# Minibinder against a halobacterial PD(D/E)XK endonuclease domain-containing protein

Target sequence: MRDLSRHQKERLQSGETATLAEELVAEVYDLDHRPDDAFWYDCVHPNSGAKTEVKSTSVRIGEKYPAHGRFRLRHDQTRSLLAADARGVAWFAFVLYDFDRGEIRIRRAKPSTVSKWVREAGGWNEAGHEEFEEQRKMYLMT

Starting binder sequence: MPMTEEEFLRAARLLIELLKSGELSRSDLQPDPNADEDFDGYYIFLADSGGKVYVNRSNPRFRR

Co-folded model of the target and the binder:
């Protein structure tokens, strides 16, 4: 196998960088990494039960197919986090890998703040695939 | 000078190991100067030589 296709490389890197982001958020915020618990969170605070959903993306401009730091948000996850934050505590955590600058940016935001950002960006959009939940792709932290 | 993705991911794994061991903690990270009540955050610099870890945090009191 001389080289993987661009699509194959992107899928491998996306999975690895997503897991890495979850682990990093867990360590930074003292959380348990629980990727298999539910579809709408990746991490749980061991004492309070607070839930965190981790989103990650990357920036690399100098490539033939550059990465521009766009996060994919899901409406179903956001609804679940909003409900959880109303009864307890829930967060989004955003991780941006800037390969050009050699830096990671982490930002945590309340689900209500994220919901407001989505509304201001034009609301939730169908991704053009009937089986997908409504999504929003957004530039954050760029 | 940009890091390769392999170098970047290796550095990020080392960061996680340092946080797990307690050699690095959240208080050692650089907070986001633009944060407010609704979010907090960190910047982490992973430059391959002489790089420092910089994470942007908005609120000294994190909710759990």
């Amino acid at each position: 196998m001389r080289d993987l296709s661009r699509h194959q490389k992107e899928r491998l890197q996306s999975g690895e960088t997503a897991t890495l982001a979850e682990e990093l958020v867990a360590e930074v915020y003292d959380l348990d990494h629980r990727p298999d618990d539910a579809f709408w969170y990746d991490c749980v605070h061991p004492n309070s039960g607070a839930k965190t959903e981790v989103k990650s993306t990357s920036v690399r401009i100098g490539e033939k197919y550059p990465a521009h730091g766009r996060f994919r948000l899901r409406h179903d996850q956001t609804r679940s986090l909003l409900a959880a934050d109303a009864r307890g505590v829930a967060w989004f955590a955003f991780v941006l890998y800037d390969f050009d600058r050699g830096e990671i940016r982490i930002r945590r935001a309340k689900p209500s703040t994220v919901s407001k950002w989505v509304r201001e960006a034009g609301g939730w959009n169908e991704a053009g695939h009937e089986e997908f939940e409504e999504q929003r792709k957004m530039y954050l932290m760029t | 000078m940009p890091m390769t993705e392999e170098e970047f991911l290796r550095a990020a794994r080392l960061l996680i190991e340092l946080l797990k061991s307690g050699e690095l903690s959240r208080s050692d990270l650089q907070p986001d100067p633009n944060a407010d009540e609704d979010f907090d955050g960190y910047y982490i610099f992973l430059a391959d030589s002489g790089g420092k870890v910089y994470v942007n945090r908005s609120n000294p009191r994190f909710r759990r």

All structures and effects on binding described here were computed, not measured.

## D to E at position 40

The first variant changed D to E at loop position 40, and the predicted verdict was an improved binder. D40 had formed a salt bridge and backbone hydrogen bond with target R108. E40 kept both and gave up a hydrogen bond to target Y29, but also packed against R108, probably thanks to its extra methylene. This became the parent sequence.

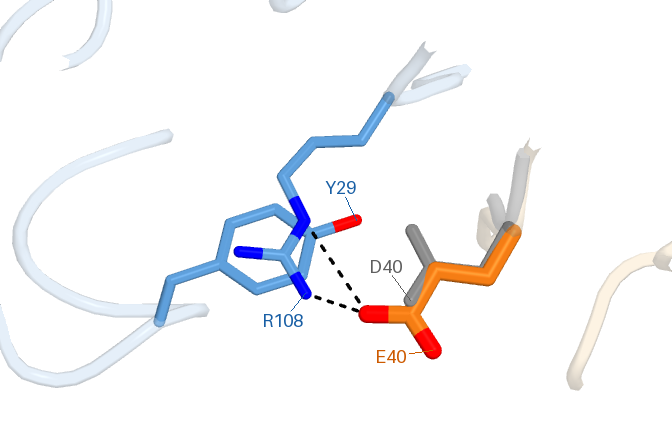
D to E at position 40 near target Y29 and R108, with the old side chain gray, the new one orange and target residues blue. These views use one predicted model apiece and draw its polar contacts as dashes; a bond that most other predictions lack is treated as absent in the text.

## L to M at position 9, N to K at position 59

Against the target, L to M at position 9 with N to K at position 59 made for a worse predicted binder. In the helix, M9 still touched target T17 but traded F99 for L20. Loop residue N59 had hydrogen-bonded to target E103, whereas K59 found no stable partner despite its complementary charge. Neither mutation was kept.

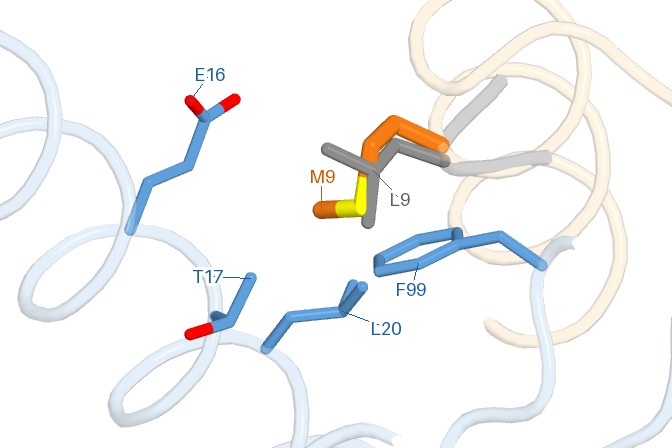
L to M at position 9, with target T17, L20 and F99.

## F to L at position 8, G to E at position 41

The variant with F to L at position 8 and G to E at position 41 looked worse than the parent sequence in the model. Helix residue L8 reached the same target residues as F8 (Y97, F99 and G102 to I104), while loop residue E41 only grazed target R107. The binder shifted and its E40 lost the salt bridge to target R108, though either mutation could have been responsible.

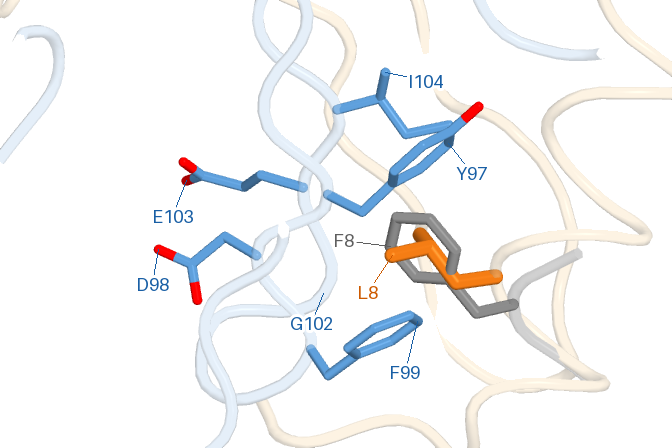
F to L at position 8, with target Y97, F99 and I104.

## L to Y at position 29, Y to L at position 42

With L to Y at position 29 and Y to L at position 42, predicted binding dropped sharply. Loop residue L29 and strand residue Y42 had both rested on target V28, with Y42 also contacting target Y29 and pairing with the I106 backbone. The variant could not be placed reliably, perhaps because exchanging the side chains spoiled this hydrophobic fit.

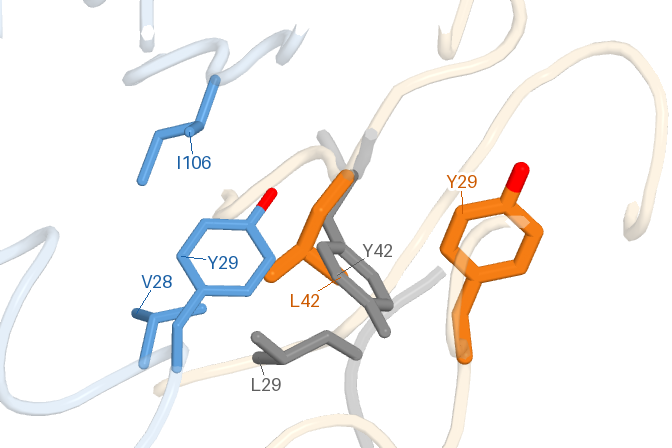
Y to L at position 42 and L to Y at position 29, with target V28, Y29 and I106.

## E to S at position 40, Y to H at position 42

E to S at position 40 and Y to H at position 42 took predicted binding far below that of the parent sequence. S40 kept only the backbone bond to target R108. H42 touched target I106 but lost its backbone pairing there, along with the packing on V28 and Y29. Losing a charge pair and hydrophobic cover together may explain the drop.

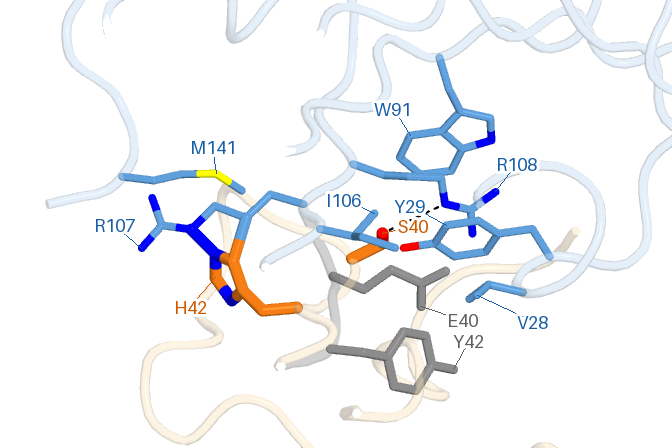
Y to H at position 42 and E to S at position 40, with target V28, Y29, I106 and R108.

## R to T at position 13, E to K at position 40

For R to T at position 13 with E to K at position 40, the computed verdict was a severely impaired binder. Helix residue R13 had lain against target L20 and formed a salt bridge with E23; in a shifted pose, T13 met target L4 and Q8 instead. K40 held no lasting contact, plausibly because target R108 repelled it.

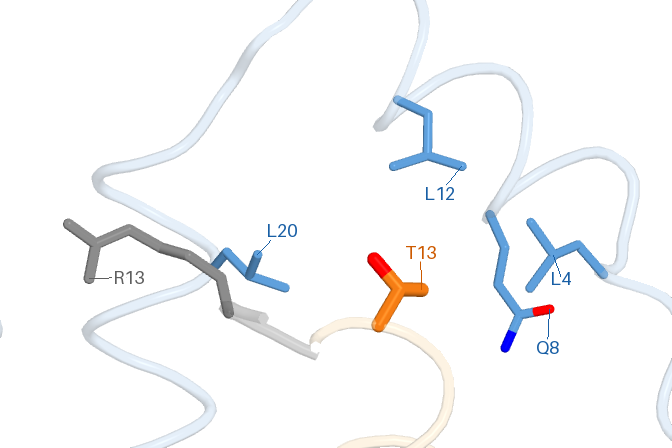
R to T at position 13, with the old binder overlaid on the new pose and target L4, Q8 and L20.

## F to Q at position 8

F to Q at position 8 made for a much worse predicted binder, with no dependable binding pose. F8 had nestled among target Y97, F99 and I104, a largely nonpolar site that probably suited a polar amide poorly.

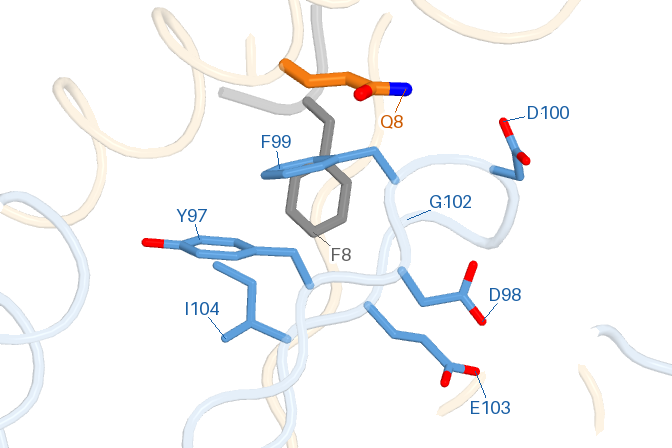
F to Q at position 8, with target Y97, F99 and I104.

## F to Y at position 8, L to Y at position 46

The variant with F to Y at position 8 and L to Y at position 46 looked far worse than the parent sequence, and the model gave it no trustworthy placement. F8 and strand residue L46 had both touched target I104, and L46 had paired with the target's G102 backbone. Two larger side chains may have crowded this spot, but their effects were not separated.

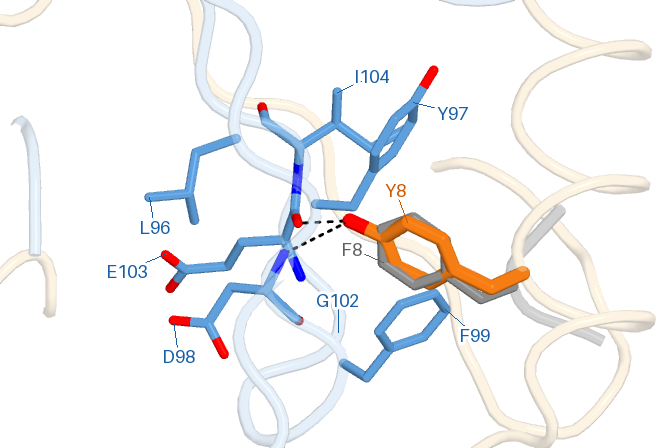
F to Y at position 8, with target Y97, F99, G102 and I104.

## F to A at position 8

When F to A at position 8 was tried, modelled binding fell steeply and the pose became uncertain. A methyl group presumably could not fill the space the ring had occupied between target Y97, F99 and I104.

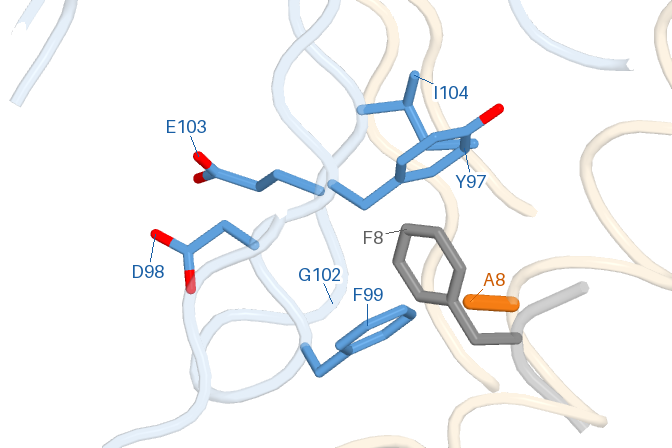
F to A at position 8, with target Y97, F99 and I104.

## D to P at position 38

D to P at loop position 38 lowered predicted binding relative to the parent sequence. D38 had touched target T113 and made a backbone hydrogen bond with K110, whereas P38 contacted only target W117. Proline lacks an amide hydrogen and restricts the backbone, either of which could have disturbed the loop.

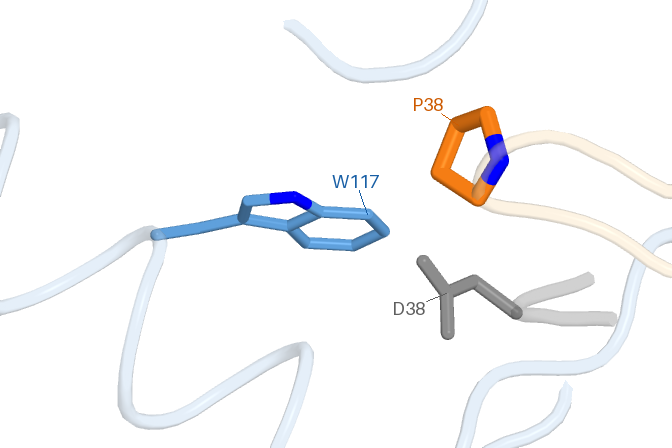
D to P at position 38, with the old binder overlaid on the new pose and target W117.

## P to H at position 2, G to Y at position 41

The predicted verdict on P to H at position 2 with G to Y at position 41 was an impaired binder. Both loop residues had been marginal to the interface, and H2 made no persistent contact. Y41 took up the contacts with target V28, Y29 and I106 typical of binder Y42, suggesting a slipped strand. As the pose moved, binder E40 lost its backbone bond to target R108. The parent sequence was retained.

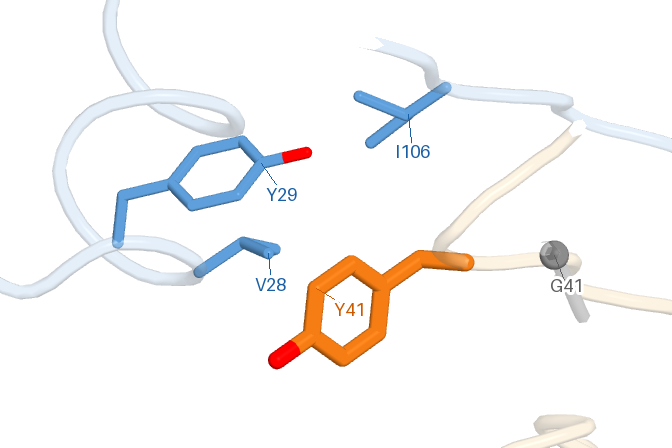
G to Y at position 41, with the old binder overlaid on the new pose and target V28, Y29 and I106.

## F to E at position 39

Against the target, F to E at loop position 39 made for a better predicted binder. F39 had leaned on target R107 and A109. E39 formed a salt bridge with R107, packed against R108 and took over the backbone bond to R108 from binder E40. A second acid seemed to suit these adjacent arginines, and the variant became the parent sequence.

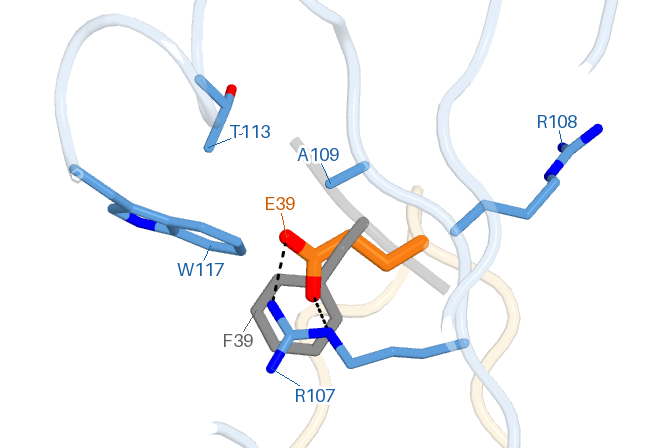
F to E at position 39, with target R107, R108 and A109.

## R to W at position 26

R to W at loop position 26 looked much worse than the parent sequence, yielding no credible modelled pose. R26 had packed against target V28, hydrogen-bonded to its backbone and formed a salt bridge with target D30. A bulky, neutral indole probably could not replace that combination.

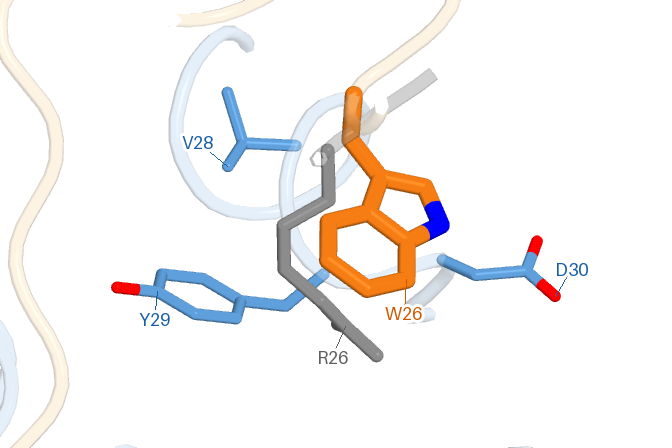
R to W at position 26, with target V28, Y29 and D30.

## E to D at position 39

With E to D at position 39, predicted binding dropped heavily. D39 kept the salt bridge to target R107 and the packing on R108, but not the backbone bond, and binder Y42 stopped packing on target I106. The shorter side chain may have strained the loop, although these modest changes did not fully explain so large a fall.

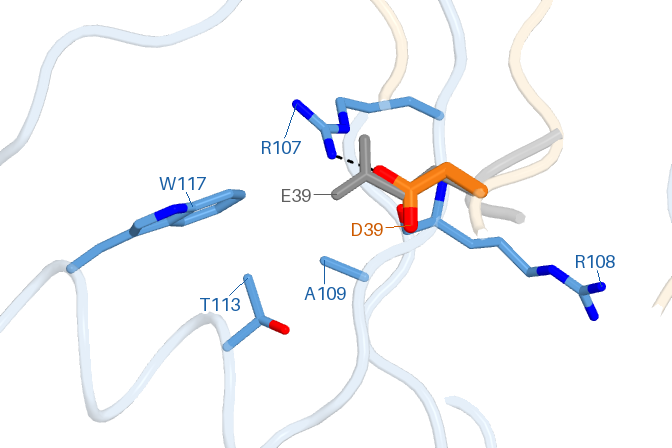
E to D at position 39, with target R107 and R108.

## E to N at position 7, Y to R at position 43

E to N at position 7 and Y to R at position 43 raised predicted binding above that of the parent sequence. Helix position 7 had no regular target contact before or after. On the strand, Y43 had packed against target R105; R43 formed a salt bridge with target E103 while sitting near the like-charged R105. The gain came even though binder E39 lost its backbone bond to target R108. The new salt bridge was a plausible cause, but neither mutation was tested alone, and both entered the parent sequence.

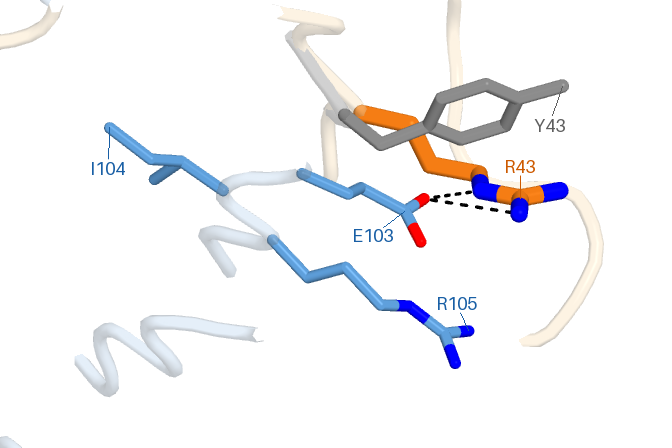
Y to R at position 43, with target E103 and R105.

## F to M at position 8

For F to M at position 8, the computed verdict was a greatly impaired binder. M8 still touched target Y97, F99, G102 and I104 but missed D98 and E103, and binder E5 lost its hydrogen bond to target Q13. Hydrophobicity alone seemed insufficient without the flat ring.

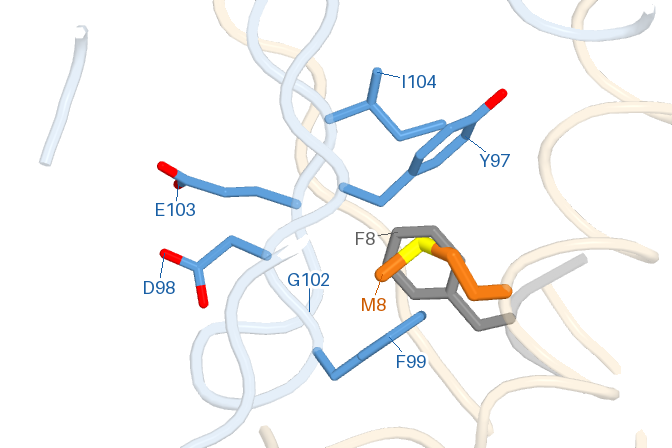
F to M at position 8, with target Y97 to F99 and G102 to I104.

## F to A at position 8, E to N at position 40

F to A at position 8 with E to N at position 40 made for a far worse predicted binder. A8 reached only target F99, and N40 reduced the salt bridge with target R108 to a hydrogen bond. The alanine had been very damaging alone in an earlier parent sequence, so the cost of N40 remained unclear.

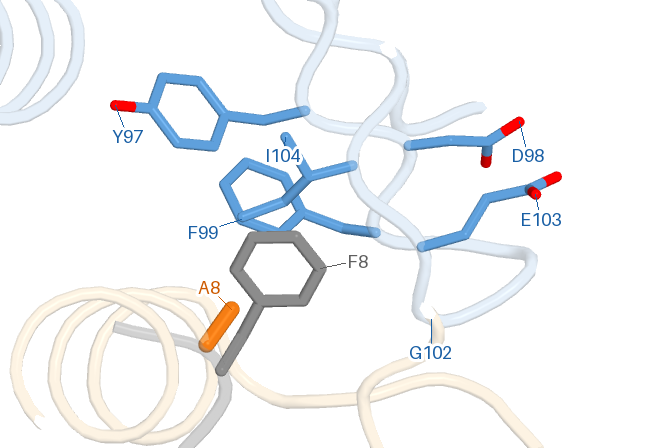
F to A at position 8, with target Y97, F99 and I104.

## Final design

The best design carried E to N at position 7, F to E at 39, D to E at 40 and Y to R at 43. It was predicted to bind far better than the starting binder, with a confidently modelled interface.

Final sequence: MPMTEENFLRAARLLIELLKSGELSRSDLQPDPNADEDEEGYRIFLADSGGKVYVNRSNPRFRR

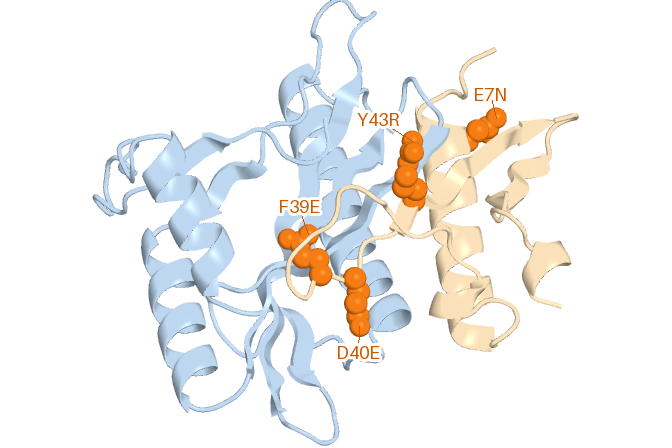
The final complex, with the target pale blue, the binder pale orange and mutated side chains as orange spheres.

## What the target wanted

The predictions favored phenylalanine at binder position 8, against target Y97, F99 and I104, and glutamates at 39 and 40, facing target R107 and R108. They also favored keeping binder R26 beside target D30, and Y42 on target V28 and Y29. Arginine at 43, opposite target E103, had support only as part of a double mutation. Throughout the improvements, binder positions 42, 44 and 46 lay along the target's G102 to I106 strand, and the helix covered target L20 and L24.

The predictions argued against smaller, polar or flexible replacements for binder F8, tryptophan at 26, proline at 38 and aspartate at 39 or 40. Variants that removed the acid at 40, enlarged G41 or replaced Y42 also fared worse, though each carried a second mutation.